# A nanobody against an ArsR family regulator

The target is an ArsR family transcriptional regulator from a Candidatus Aminicenantes bacterium. Its site is mostly helical, mixing charged and polar side chains with several aromatic ones. All structures and outcomes described here are model predictions, and none comes from an experiment.

Target sequence: MSFDDSIKELEKTYETGLYRADRIRKTLSENPRLRKTFAQLLILSCARFGEIHQKVFVSRKTCYSHLYQLMELGLAKQIAVMDLWNKKNLDKEQIIVLRKFKDWTSKMADKQVNYFAAQTHYFLLTELGKNPEIVDWVVKLEKEYKNS

Starting nanobody: QVQLQESGGGLVQAGGSLRLSCAASGRTDRVDIYGWFRQAPGKEREFVATINWYRGTTYYTDSVKGRFTISRDNAKNTVYLQMNSLKPDDTAVYYCAALDDYDDYPGSRGGNFYWGQGTQVTVSS

Residues are numbered sequentially along each chain, without an antibody scheme. Every swap is in the binder.

## CDR1 and CDR3 around target Arg48 and Arg60

The first variant combines Gly35Trp and Asp101Phe. Gly35 grazes target Phe116, while Asp101, in CDR3, hydrogen-bonds to target Arg48 through its backbone, bonds to the backbone of Gly50 and rests on Trp104. The variant is expected to be a far weaker binder, and the model cannot place it reliably. Crowding by either ring, or loss of the carboxylate, could be responsible.

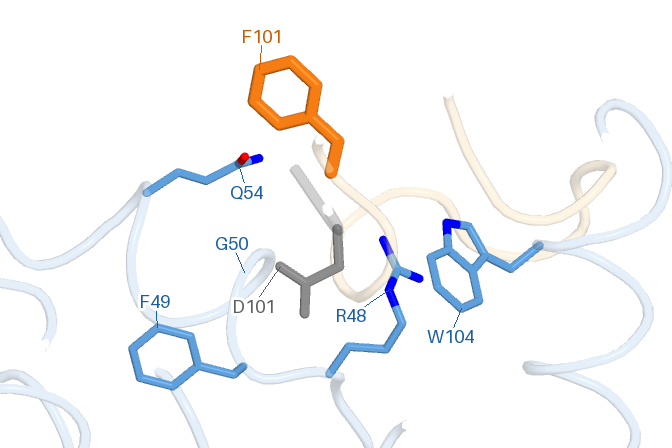
Asp101Phe, laid onto the earlier pose near target Arg48, Gly50 and Trp104, with the old side chain gray, the new one orange and target residues blue. Here and below, any dashes link polar atoms that lie close in one sampled model; only those that persist from model to model count as bonds in the text.

Again from the starting design, Tyr34Arg replaces a CDR1 residue that skims target Phe116, and Asp101Glu lengthens the acid beside target Gly50. The predicted effect is neutral, and neither is kept. Glu101 retains the contacts with target Arg48 and Trp104 but loses the Gly50 bond, so this spot seems to tolerate a longer acid.

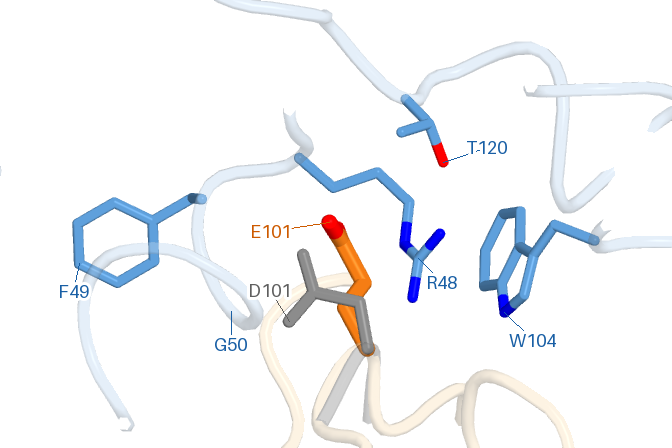
Asp101Glu beside target Arg48, Gly50 and Trp104.

Next come Asp32Asn and Arg109Asn. Asp32, in CDR1, forms a salt bridge with target Arg60 and a hydrogen bond to Tyr64, and CDR3's Arg109 lies against target Lys107. The variant is expected to bind about as well as the start, which stays in place. Both asparagines make only glancing contact, while binder Asn52 gains a bond to the backbone of target Gln119. The salt bridge appears dispensable here.

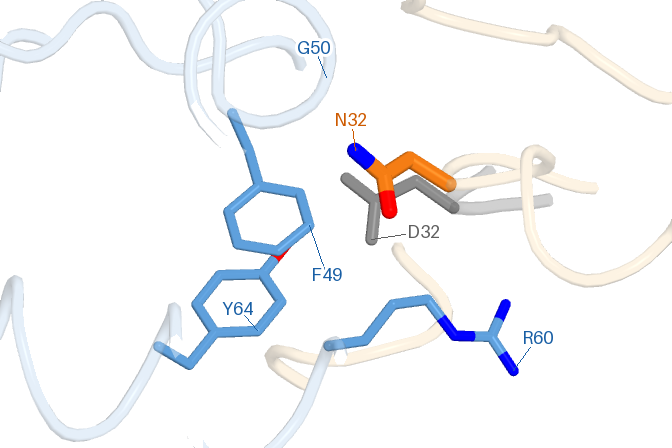
Asp32Asn near target Phe49, Arg60 and Tyr64.

## The edges of the aromatic patch and the tip of CDR2

The following variant carries Asp29Val, Tyr34Phe, Arg109Leu and Phe113Leu. Asp29 bonds to target Arg60 through its backbone, Tyr34 and Arg109 sit by target Phe116 and Lys107 respectively, and Phe113, late in CDR3, covers target Val113 and Phe116. Predicted binding hardly moves, and the swaps are dropped. Val29 keeps the backbone bond and Leu113 reaches both partners, suggesting that position 113 needs no ring.

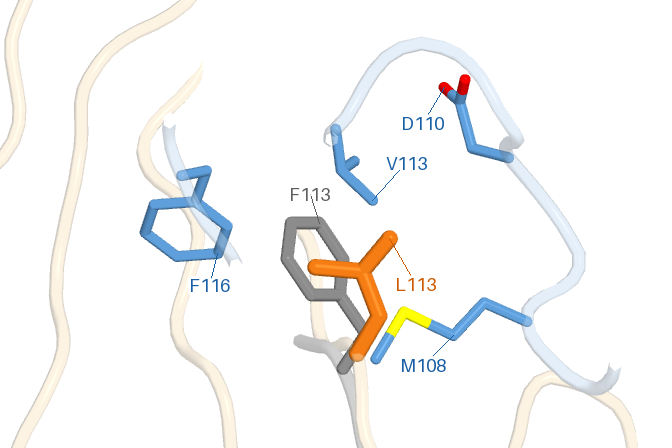
Phe113Leu against target Val113 and Phe116.

Arg55Gly, Gly107Tyr, Arg109Ser and Phe113Val are then made together. Arg55, in CDR2, leans on and hydrogen-bonds to target His121, Gly107 has no lasting partner, and Arg109 and Phe113 retain their starting contacts. The complex is predicted to be about as stable as before, so nothing carries forward. Positions 55, 107 and 109 now make no persistent contact, and the new valine touches only target Val113. A fresh salt bridge from binder Arg45 to target Asp110 may offset the losses.

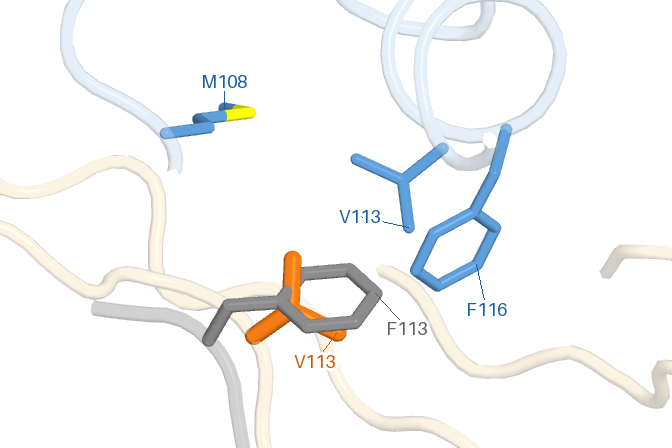
Phe113Val near target Met108, Val113 and Phe116.

Another variant concentrates on CDR3, with Asp101Leu, Tyr102His, Gly107Ser and Phe113Gly. Asp101 sits by target Arg48 and Gly50, and Tyr102 lies along target Gly50, His53 and Gln54, bonding to His53 and Arg60. Gly107 is free, and Phe113 meets target Val113 and Phe116. The predicted effect is strongly negative, with no dependable binding mode. Polar anchoring and hydrophobic packing are probably disrupted together, though their shares cannot be separated.

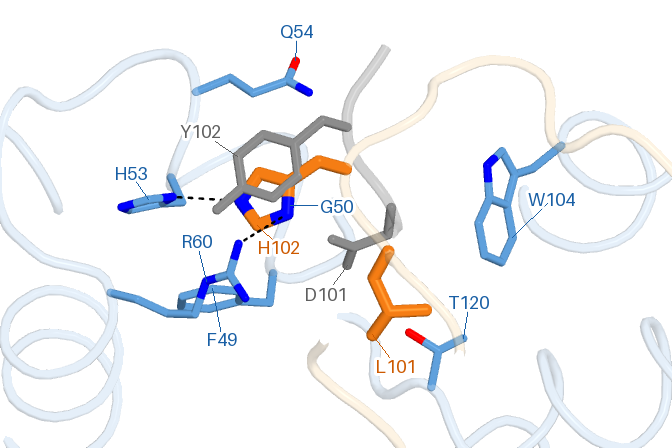
Tyr102His and Asp101Leu near target Gly50, His53, Arg60 and Trp104.

## CDR1 and CDR2 beside target Tyr64

Arg30Ile and Arg55Ile replace an arginine that brushes target Arg60 and the one bonded to target His121. This variant is a better predicted binder and becomes the best design so far. Ile30 remains peripheral, but Ile55 nestles against target Tyr64 and His121, and binder Asp32 settles onto target Phe49, Arg60 and Tyr64. A branched hydrophobe plausibly suits those rings, although removing positive charge near target Arg60 may also help.

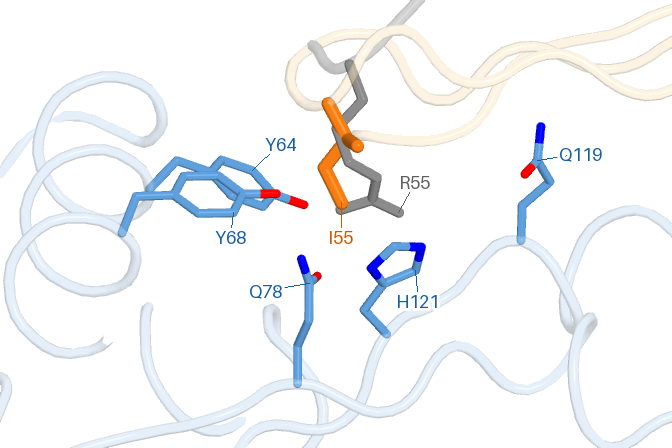
Arg55Ile among target Tyr64, Tyr68 and His121.

On that background, Ile30Val trims the residue skirting target Arg60, and Asp32Tyr replaces the acid that packs and bonds against target Arg60 and Tyr64. The pair is predicted to destabilize the complex severely and is discarded. Tyr32 touches only target Phe49, and binder Thr50 and Asn52 lose their bonds to target Gln119. Since asparagine was tolerated at 32, bulk is a likelier culprit than lost charge.

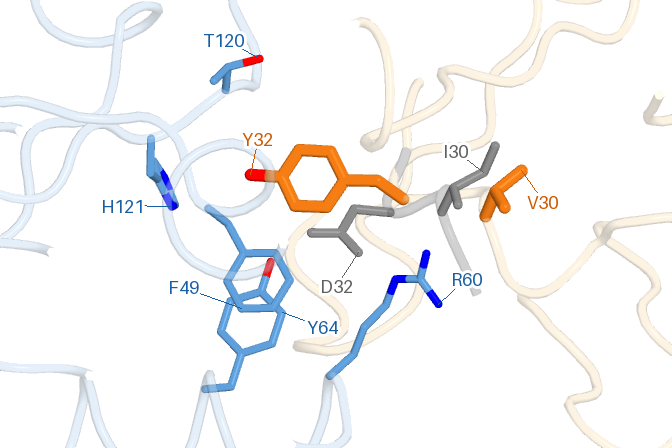
Asp32Tyr and Ile30Val near target Phe49, Arg60 and Tyr64.

## The surface around target Phe116 and Gln119

The next set is Tyr34Asp, Asn52Met, Leu99Val and Phe113Thr. Tyr34 borders target Phe116, CDR2's Asn52 bonds to the backbone of target Gln119, Leu99 in CDR3 covers target Phe116 and Ala117, and Phe113 covers target Val113 and Phe116. The result is a much poorer predicted binder, with no convincing pose. Smaller side chains and a new charge may leave the hydrophobic patch badly covered, while methionine cannot replace the amide's bond.

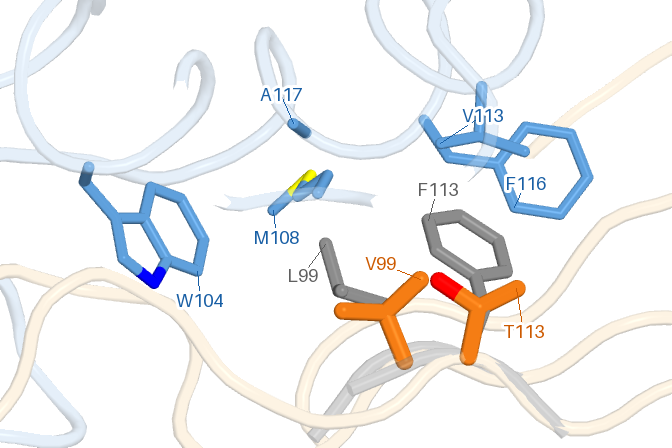
Leu99Val and Phe113Thr, laid onto the earlier pose beside target Trp104, Phe116 and Ala117.

Ile55Gly removes the side chain resting on target Tyr64 and His121, while Phe113Val shortens the one over target Val113 and Phe116. The variant is expected to be a weaker binder and is set aside. Gly55 loses touch with the target, the valine reaches only target Val113, and binder Asp32 loses its close packing. Both replacements appeared in a neutral variant when 55 was arginine, so the cost probably comes from giving up isoleucine.

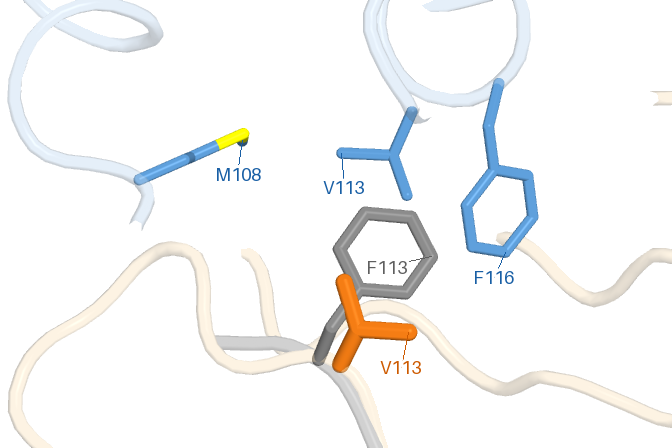
Phe113Val beside target Val113 and Phe116.

## CDR3 along target Glu51, Gln54 and Trp104

Asp103Asn is now paired with Phe113Val, again shrinking the ring over target Val113 and Phe116. Asp103 forms a salt bridge with target Arg48 and a backbone bond to Gln54, but lies close to the like-charged Glu51. The predicted effect is negligible, leaving the best design so far unchanged. Asn103 hydrogen-bonds to target Arg48, and the valine now meets target Phe116. Relief of repulsion may roughly balance the lost salt bridge.

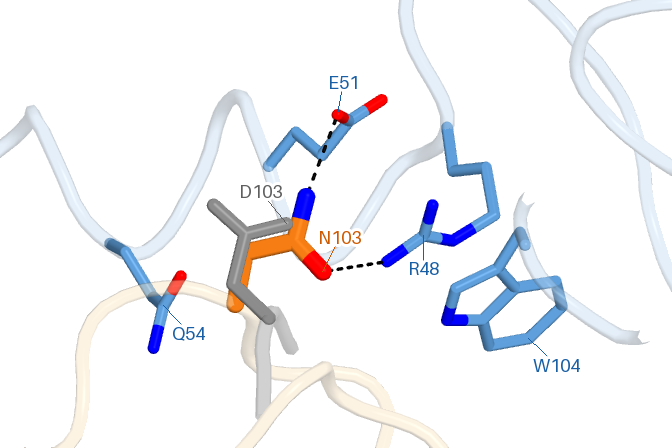
Asp103Asn near target Arg48, Glu51 and Gln54.

Asp103Asn and Phe113Val return with Ala97Pro and Tyr105Glu. Ala97, at the base of CDR3, touches target Phe116, and Tyr105 only grazes target Gln54. Together the swaps are predicted to stabilize the complex, and all four are carried forward. Pro97 stays on target Phe116, Asn103 bonds to target Arg48, Glu51 and Gln54, and Glu105 forms a salt bridge with target Lys55. Comparison with the preceding variant points to the added swaps, perhaps through a stiffer loop or the new charge pair, without distinguishing them.

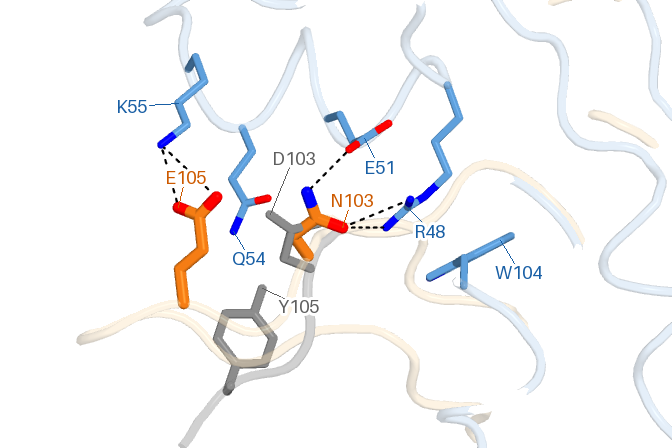
Asp103Asn and Tyr105Glu beside target Arg48, Glu51, Gln54 and Lys55.

Tyr34Lys, Ile55Arg, Leu99Gly and Asp101Thr follow. Tyr34 fringes target Phe116, Ile55 contacts target Tyr64, Tyr68 and His121, and Leu99 spans target Trp104, Phe116 and Ala117. Asp101 now adds a salt bridge with target Arg60 to its earlier contacts. The variant is expected to be a much weaker binder and is not kept. It docks differently, with Lys34 on target Tyr115 and Gln119, Arg55 on target Tyr68, Gly99 scarcely in contact and Thr101 disengaged. Losing both the leucine and the acid probably unseats CDR3.

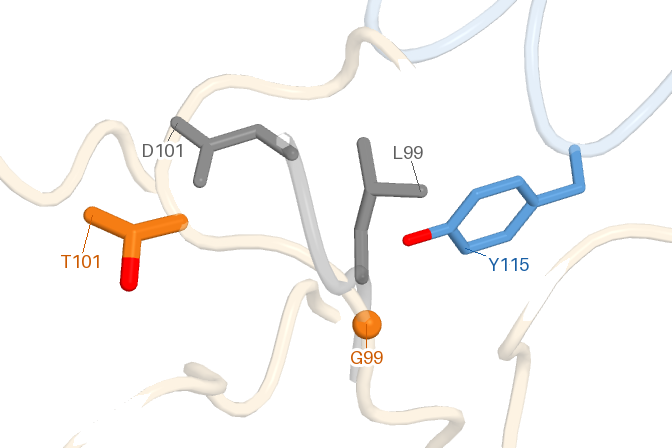
Asp101Thr and Leu99Gly near target Tyr115, with the old binder laid onto the new pose.

Another variant combines Ile55Leu, Pro97Phe, Tyr102Asp and Gly111Val. Ile55 sits among target Tyr64, Tyr68 and His121, Pro97 rests on target Phe116, Tyr102 runs along target Arg48, Gly50, His53 and Gln54, and Gly111 skims target Trp104 and Met108. The predicted effect is sharply negative, so these are dropped too. The pose shifts: Phe97 leaves target Phe116, Asp102 detaches, Val111 meets target Trp104, and Leu55 touches target Tyr64 and Phe123. Added bulk at 97 and 111 may displace a loop already deprived of its tyrosine.

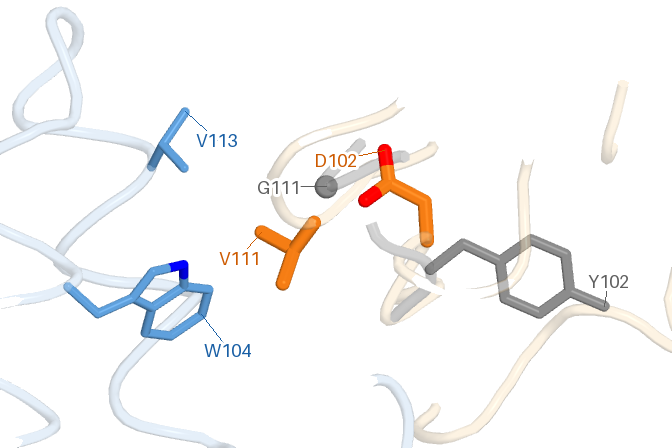
Tyr102Asp and Gly111Val near target Trp104 and Val113, with the old binder laid onto the new pose.

Asp100Ser, made alone, changes a CDR3 residue that only brushes target Trp104. The variant is expected to be a stronger binder, and the swap is kept. Ser100 is just as peripheral. Binder Tyr102 gains packing against target His53, while the Glu105 salt bridge and a backbone bond from Ile30 to target Arg60 disappear. These contacts do not clearly explain the gain, though removing a charge from an acidic loop may help it settle.

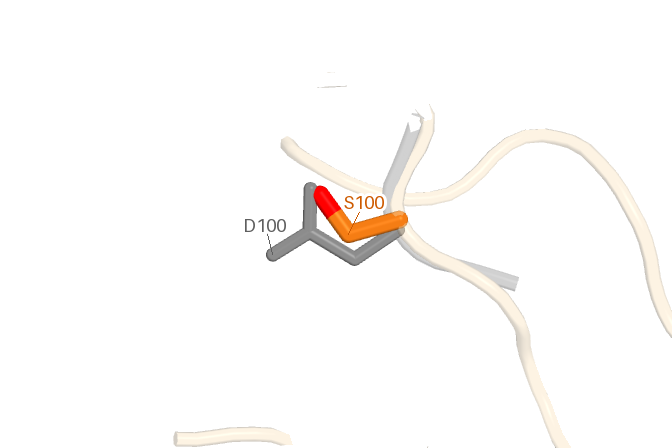
Close-up of Asp100Ser, with no target residue near enough to be drawn.

## The interface as a whole

The best design overall carries Arg30Ile, Arg55Ile, Ala97Pro, Asp100Ser, Asp103Asn, Tyr105Glu and Phe113Val. It is a far better predicted binder than the start, with a confidently modelled interface.

Final nanobody: QVQLQESGGGLVQAGGSLRLSCAASGRTDIVDIYGWFRQAPGKEREFVATINWYIGTTYYTDSVKGRFTISRDNAKNTVYLQMNSLKPDDTAVYYCPALSDYNDEPGSRGGNVYWGQGTQVTVSS

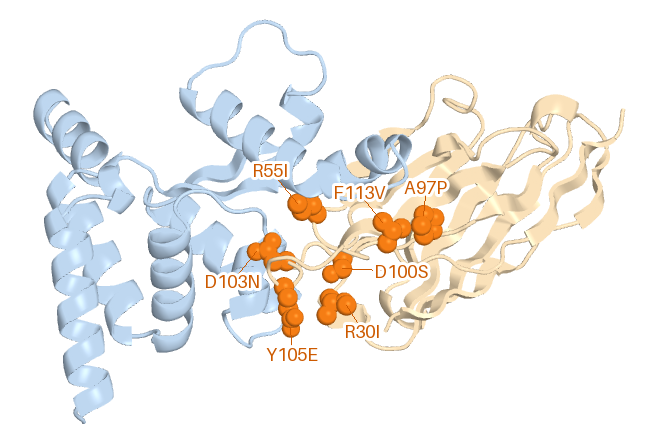
The final complex, with the target pale blue, the binder pale orange and the side chains that differ from the start as orange spheres.

The predictions favor hydrophobic cover for target Phe116 and its neighbors, supplied by binder Ile33, Phe37, Pro97 and Leu99. Binder position 113 accepts phenylalanine, leucine or valine. In CDR2, they favor isoleucine at 55 against target Tyr64 and His121, with Thr50, Asn52 and Thr57 hydrogen-bonding to target Gln119.

On the polar side, they favor an acid at binder 101 near target Arg48, Gly50 and Arg60, tyrosine at 102 along target His53, and a compact polar residue at 32. Serine is preferred to aspartate at 100, and asparagine fits at 103 between target Arg48 and Glu51.

The changes to avoid are bulky rings at binder 32, 35 or 97, shrinking Leu99, replacing Tyr102, stripping the side chain from 55, glycine or threonine at 113, and losing the acid at 101. Each appears only alongside other swaps, so these warnings remain inferences from the predictions.